Target, arsenate reductase: MLKIYGIKNCNSMKKAFDALNAKGLSYEFHDYKKQGIDAKTLQDWLEKIGAETILNKKGTTWRKLSPEQQAFALTSEANLIETIIAQPSLIKRPVLKTSEGYVVGFDEAAYQQLSS

Starting nanobody (VHH): QVQLQESGGGLVQAGGSLRLSCTTSGFTDNIELLSWFRQAPGEEREFVGAINRKDGNTYYADSVKGRFTISRDNAKNTFYLQMNSLKTEDTAVYYCAALKVISRTPGGIDREWYWGQGTQVTVSS

In silico complex, binder last:
């Protein structure tokens, strides 16, 4: 079972949904805005994927954080998790969980290789 | 409360080195982070680097990685920013800061930042 995480009404999410639907693949959608994200999921992602890949420093949510908030987030895993739970828009989107691992961001080649 | 004082700022040529010091005094209990920030004229303050009090790990902004190093002398209640290979874009007022845990409740942890007055660093070409 595929699970896709993100925020609705985002260009990369629309591309991901279109790609999955075009292949007829079943998936569960986790909407960060409605459901948030929990610490255990983030701990797993940080271990398996890494902070550099998960954290969206290019987006407006990161840029709107004060320098103090940015410093706090970068100085331990616990602080990063606390920061992301407060503002899940800091996670790159989509995050696609497959039986074989994770695809972070929309990657057309990776989505084309998915199978049911 | 905790008081912080920077020293060691000044004028240096590009490619040179400078070491800033930050002395902490007063109520230093429960400090979680010791950090350096900087602010260039007309720009917003930006994070430079930090040391985590608990584990001693250091963290740096991408713009200074490999050139700047944070270290600490607990006996002197002082932490340092060693700045090497300085560039003109490093010109700024540098601030040291401390993040303290003020209270812990089941609902969360309250924290406050405390700031030094700043020291000017000017890198000439």
């Amino acid at each position: 079972m595929l699970k896709i995480y993100g925020i609705k009404n985002c260009n990369s999410m629309k591309k991901a949904f279109d790609a999955l639907n075009a292949k007829g693949l079943s998936y569960e959608f986790h909407d960060y805005k409605k459901q948030g994200i929990d610490a255990k999921t983030l701990q797993d992602w940080l271990e398996k994927i890494g902070a550099e890949t998960i954290l969206n420093k290019k987006g407006t949510t990161w840029r709107k954080l004060s320098p103090e908030q940015q410093a706090f987030a970068l100085t331990s895993e616990a602080n990063l998790i606390e920061t992301i739970i407060a503002q899940p828009s800091l996670i790159k989107r989509p995050v696609l969980k497959t039986s074989e691992g994770y695809v972070v961001g929309f990657d057309e080649a990776a989505y084309q290789q998915l199978s049911s | 409360q905790v008081q912080l004082q920077e020293s060691g700022g000044g004028l240096v040529q590009a490619g040179g080195s400078l070491r800033l010091s930050c002395t902490t005094s007063g109520f230093t209990d429960n400090i979680e982070l010791l950090s350096w920030f900087r602010q260039a004229p007309g720009e917003e303050r930006e994070f430079v680097g930090a040391i985590n009090r608990k584990d001693g790990n250091t963290y740096y902004a991408d713009s200074v990685k490999g050139r700047f190093t944070i270290s600490r002398d607990n006996a002197k209640n002082t932490f340092y920013l060693q700045m090497n290979s300085l560039k003109t874009e490093d010109t700024a007022v540098y601030y040291c800061a401390a993040l303290k845990v003020i209270s812990r409740t089941p609902g969360g942890i309250d924290r406050e930042w405390y700031w030094g007055q700043g020291t000017q660093v000017t890198v000439s070409s």

The site was a largely helical patch of the target, running from Pro67 to Ala86. It offered nonpolar surface at Ala71, Phe72 and Leu74, hydrogen-bonding groups at Thr75 and Asn79, and negative charges at Glu68 and Glu82. All mutations were made in the nanobody, and numbering is sequential along each chain rather than by an antibody scheme. Structures and outcomes alike were computed, not measured, so every effect on binding is a prediction.

## Mutant 1: A50L and R111F

Ala50 in CDR2 grazed target Thr75, while Arg111 in CDR3 lay against target Phe72 and formed a salt bridge with Glu82. The mutant ranked lower than the starting design and could not be placed reliably on the target. Losing the salt bridge may have mattered, but neither mutation was tested alone.

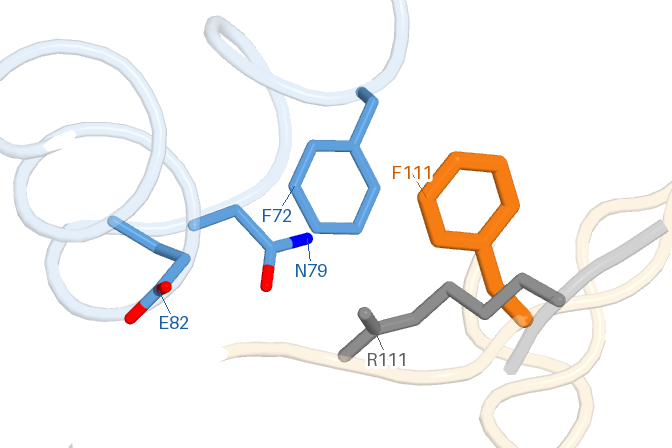
R111F beside target Phe72, Asn79 and Glu82, with the old side chain in gray, the new in orange and the target's residues in blue. Throughout, dashed lines are the polar contacts of just the one model drawn; the description keeps to bonds found in a majority of the models.

## Mutant 2: N52Y and R111I

Arg111 was replaced again, now along with CDR2's Asn52, which hydrogen-bonded to the backbone of target Thr75. Predicted affinity decreased, and the binding geometry was uncertain. Isoleucine cannot form a salt bridge, and tyrosine may be too long to reproduce the hydrogen bond.

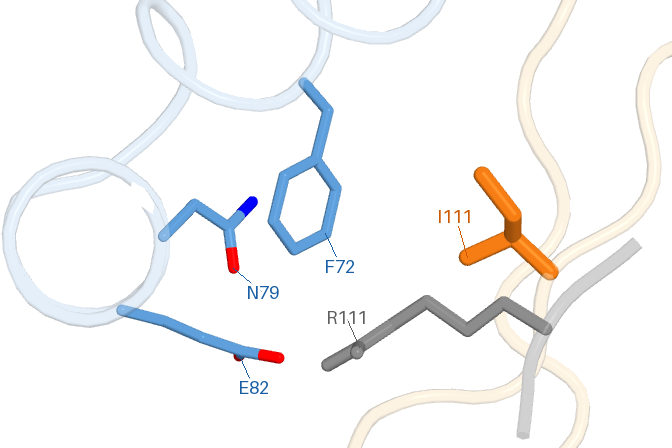
R111I with target Phe72, Asn79 and Glu82.

## Mutant 3: Y59K and W113D

Tyr59 in CDR2 rested on target Leu74 and Thr75, and Trp113 in CDR3 on target Glu68 and Ala71. The pair was expected to hurt. No dependable pose emerged, but two aromatic surfaces were gone, and the aspartate may have been repelled by Glu68.

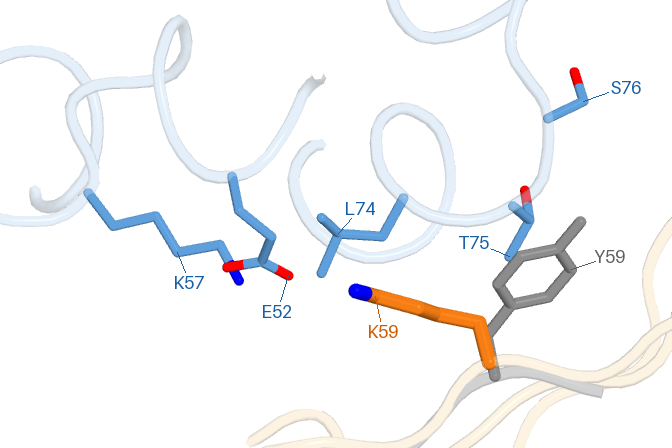
Y59K overlaid on the earlier pose, near target Leu74, Thr75 and Ser76.

## Mutant 4: W113Q

Still on the starting design, the tryptophan covering target Glu68 and Ala71 was changed alone. This mutant ranked higher and became the working design.

Gln113 kept only the Glu68 contact, and the nanobody shifted. Its Leu33 gained packing with target Phe72, Phe47 with target Pro67, and Asn52 with target Thr75. In exchange, Glu32 lost its hydrogen bond to target Asn79, Phe37 its contact with target Pro67, and Arg45 its salt bridge to target Glu68. A flexible amide probably suits that carboxylate better than a bulky indole does, although the benefit could also have come from the shift.

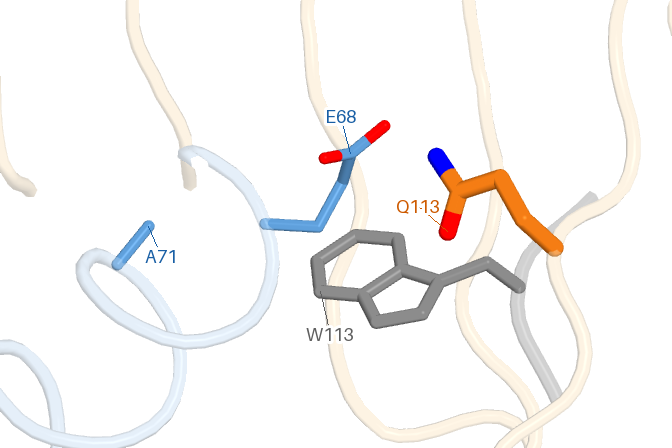
W113Q with target Glu68 and Ala71.

## Mutant 5: L99P

Leu99 in CDR3 sat against target Phe72. With proline there, predicted affinity fell far below that of the working design, and no pose was convincing. Proline probably removed nonpolar contact and may have distorted the base of the loop.

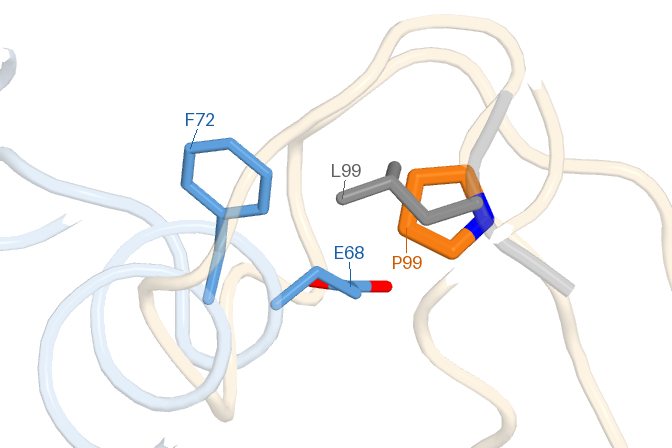
L99P overlaid on the earlier pose, near target Glu68 and Phe72.

## Mutant 6: N57D and Y59R

In CDR2, Asn57 touched target Thr75 and hydrogen-bonded to its backbone, while Tyr59 now lay on target Ala71 and Leu74. The mutations were predicted to weaken binding greatly, leaving the interface undefined. Aspartate lacks asparagine's side-chain hydrogen-bond donor, and arginine may have suited this surface poorly; either could account for the loss.

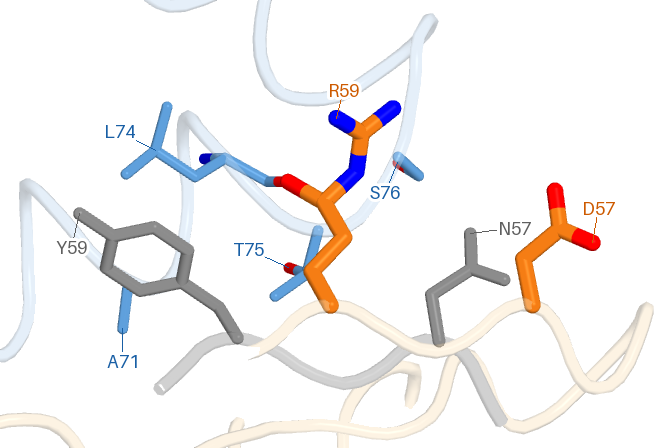
N57D and Y59R with target Ala71, Leu74, Thr75 and Ser76.

## Mutant 7: R104P

Arg104 in CDR3 lay alongside target Glu82 and formed a salt bridge with it. The proline mutant ranked far lower and had no reliable placement. Both the missing charge and a constrained backbone were plausible causes.

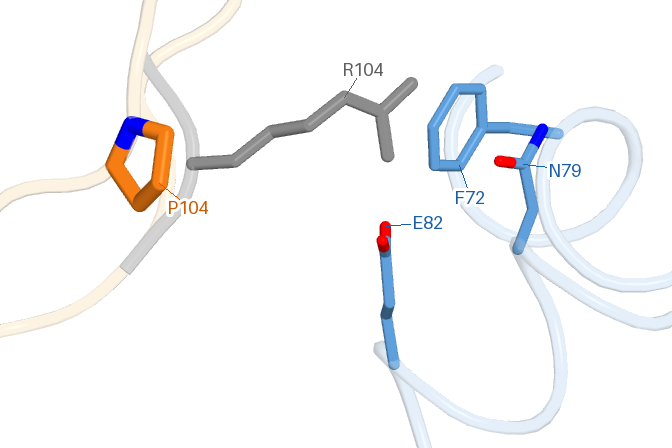
R104P overlaid on the earlier pose, near target Phe72, Asn79 and Glu82.

## Mutant 8: L33V

Leu33 in CDR1 spanned target Ala71, Phe72 and Thr75. Shortening it was predicted to be harmful. Valine reached only Phe72; elsewhere, Phe37 regained target Pro67 and Tyr59 lost target Ala71. Leucine's extra length apparently filled this space better.

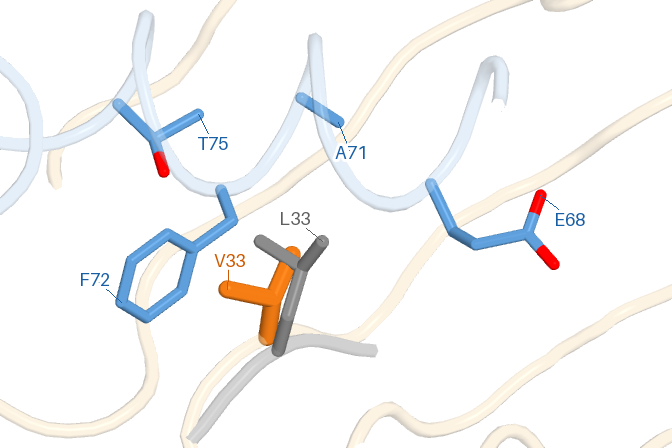
L33V with target Glu68, Ala71, Phe72 and Thr75.

## Mutant 9: V101I

Val101 in CDR3 also touched target Phe72. Adding a carbon decreased predicted affinity. Isoleucine retained the same partner, so the contacts did not explain the result.

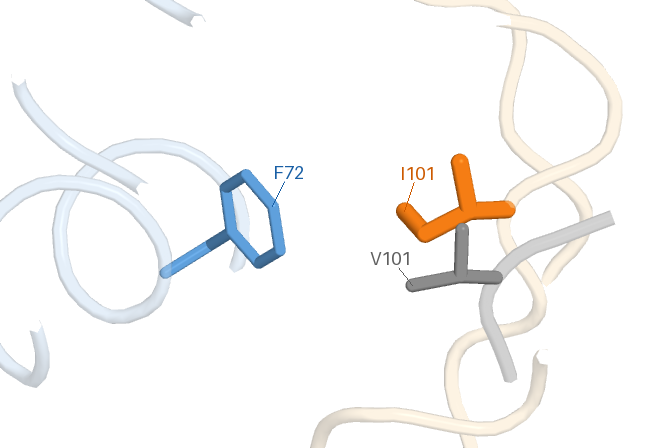
V101I with target Phe72.

## Mutant 10: I109Y

Ile109 was another CDR3 neighbor of target Phe72. The tyrosine mutant ranked lower, although it still met that ring. The contacts gave no clear reason, but pairing two aromatics brought no predicted advantage.

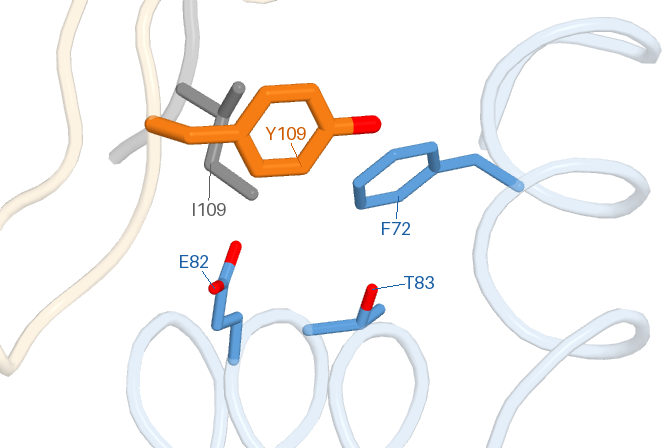
I109Y with target Phe72, Glu82 and Thr83.

## Mutant 11: Q113Y

Gln113, lying against target Glu68, was exchanged for an aromatic residue. Predicted affinity dropped sharply, and the complex could not be modeled with confidence. Together with the earlier tryptophan, this suggested that large rings fit here less well than glutamine.

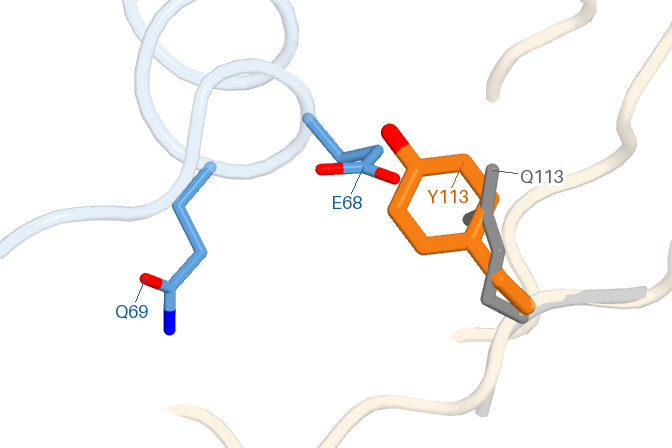
Q113Y overlaid on the earlier pose, near target Glu68 and Gln69.

## Mutant 12: L33F and P106I

Leu33 contacted target Ala71, Phe72 and Thr75, whereas Pro106 in CDR3 only brushed target Ile85 and Ala86. The combination was expected to hurt severely and yielded no trustworthy pose. Crowding by phenylalanine or loss of proline's hold on the loop shape could have been responsible.

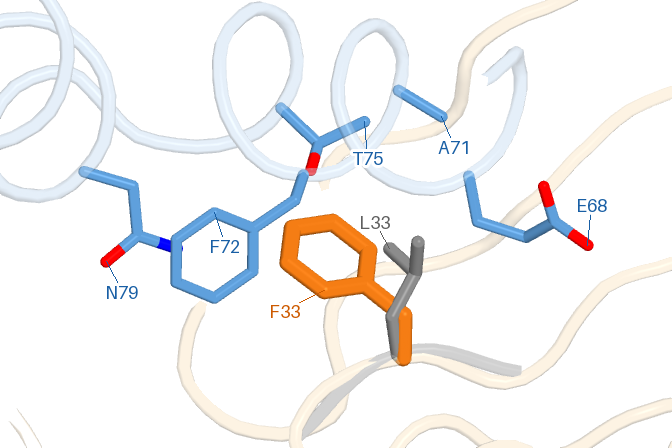
L33F overlaid on the earlier pose, near target Ala71, Phe72 and Thr75.

## Mutant 13: R104G

Glycine removed the side chain through which Arg104 paired with target Glu82. Binding was predicted to weaken greatly, with no well-defined interface. Proline's rigidity was thus unlikely to be the whole explanation at this position, though glycine may itself loosen a loop.

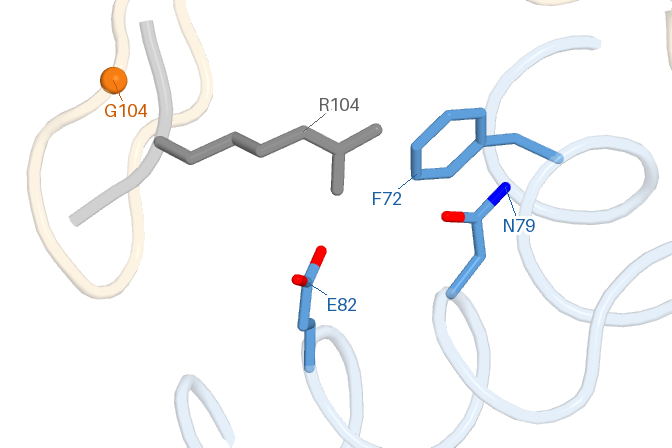
R104G overlaid on the earlier pose, near target Phe72, Asn79 and Glu82.

## Mutant 14: R104P and I109P

Prolines replaced both Arg104, the partner of target Glu82, and Ile109, beside target Phe72. The mutant ranked far lower, and its placement was unresolved. R104P alone had already caused a large predicted loss, so the effect of I109P remained unknown.

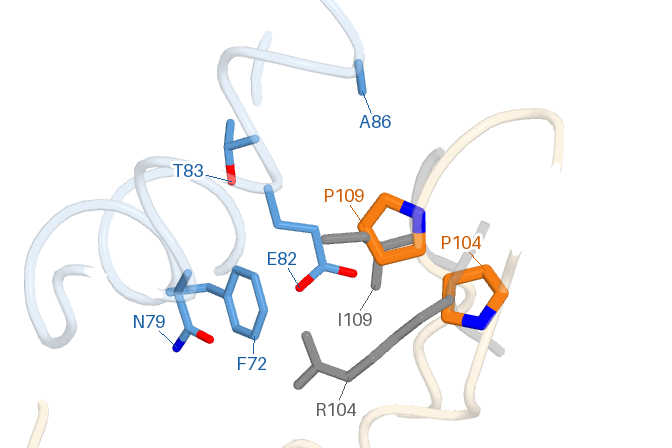
R104P and I109P with target Phe72, Asn79 and Glu82.

## Mutant 15: R104N

Here the arginine facing target Glu82 gave way to a short, neutral, polar residue. The change was predicted to be very harmful and gave no credible pose. Because asparagine lacks the backbone extremes of proline and glycine, the common factor appeared to be loss of arginine's charge and reach.

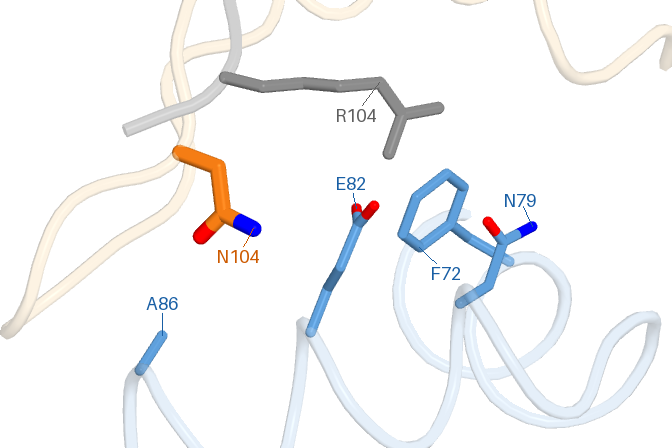
R104N with target Phe72, Asn79, Glu82 and Ala86.

## Mutant 16: L99G

This mutation deleted the Leu99 side chain next to target Phe72. Predicted affinity decreased steeply, and the nanobody's position was uncertain. As with proline, lost nonpolar packing or an altered CDR3 backbone was the likely cause.

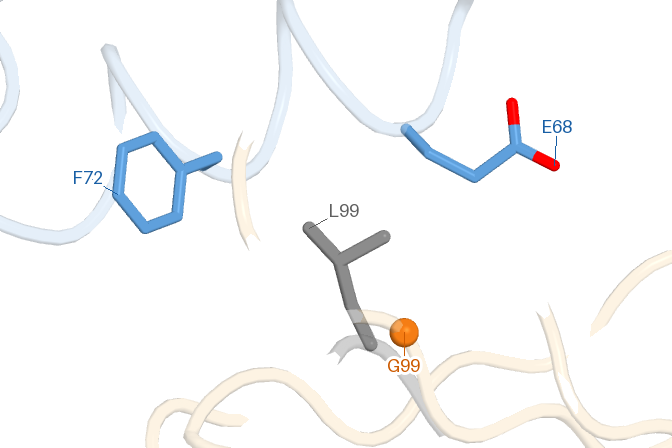
L99G overlaid on the earlier pose, near target Glu68 and Phe72.

## Mutant 17: D55T and Y59E

Asp55 in CDR2 made only glancing contact with target Thr75 and Ser76, while Tyr59 rested on target Ala71 and Leu74. Predicted affinity increased greatly, and both mutations joined W113Q in the working design.

Thr55 hydrogen-bonded to the backbone of target Thr75 and lay against Ser76, while Glu59 contacted target Ala71, Leu74 and Thr75. Elsewhere, Glu32 recovered its hydrogen bond to target Asn79, Asn52 gained one to target Thr75, and Phe47 reached target Glu68. Leu33 lost contact with target Thr75, and Arg111 with target Gln69.

Threonine's hydroxyl can donate a hydrogen bond where aspartate's carboxylate cannot, and glutamate's methylene groups can supply packing with less bulk than a ring. CDR2 may therefore have fitted more closely around Thr75, but neither mutation could be credited separately.

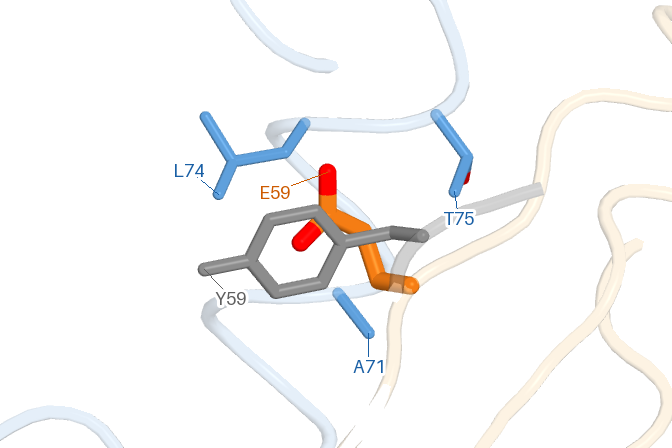
Y59E with target Ala71, Leu74 and Thr75.

## Mutant 18: L33W and L99I

Leu33 now touched target Glu68 and Phe72, and Leu99 still met Phe72. The mutant ranked far below the new working design and could not be positioned reliably. A large indole and a β-branched isoleucine may each have disturbed the fit around that ring.

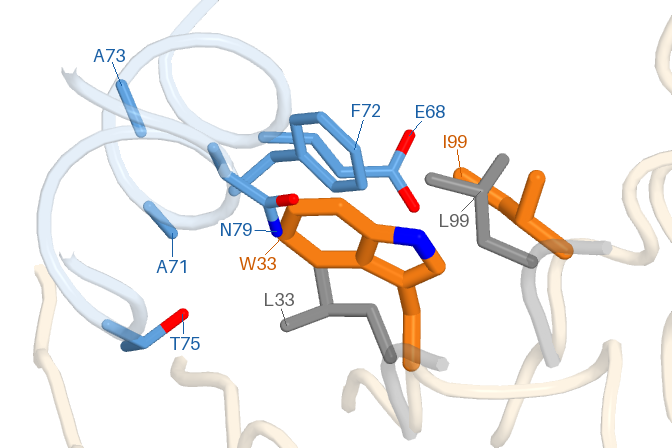
L33W and L99I overlaid on the earlier pose, near target Glu68, Ala71, Phe72 and Thr75.

## What the predictions favor

The best design was mutant 17, carrying D55T, Y59E and W113Q. It ranked far higher than the start, and its interface was modeled with moderate confidence.

Final sequence: QVQLQESGGGLVQAGGSLRLSCTTSGFTDNIELLSWFRQAPGEEREFVGAINRKTGNTEYADSVKGRFTISRDNAKNTFYLQMNSLKTEDTAVYYCAALKVISRTPGGIDREQYWGQGTQVTVSS

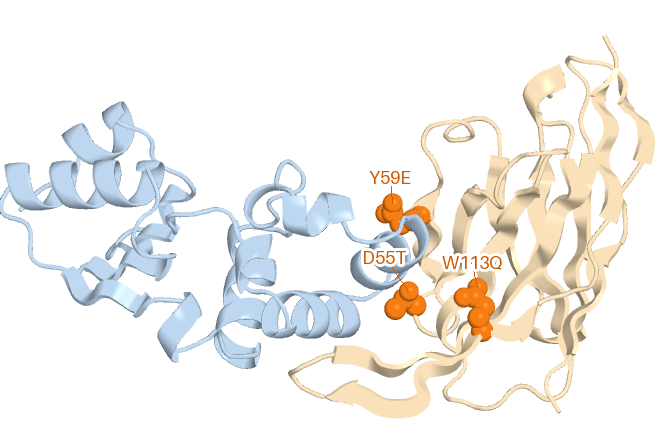
The final complex, with the target in pale blue, the nanobody in pale orange and the mutated side chains as orange spheres.

The predictions favored surrounding target Phe72 with aliphatic side chains of particular sizes: Leu33, Leu99, Val101 and Ile109. Around target Thr75 they favored small, neutral hydrogen-bonding residues (Asn52, Thr55 and Asn57), with Glu59 packed alongside. Target Glu82 called for the long, positive Arg104, which, like Glu32, also hydrogen-bonded to target Asn79. At the other end, target Glu68 was best served by a hydrogen bond from Gln113, with framework Phe37 and Phe47 lying against it.

The predictions argued against resizing the side chains around Phe72, putting proline or glycine at nanobody position 99, giving up Arg104, or placing a large ring at 113. Positive residues at 59 and nonpolar replacements at 111 also looked unfavorable, although that evidence came only from paired mutations.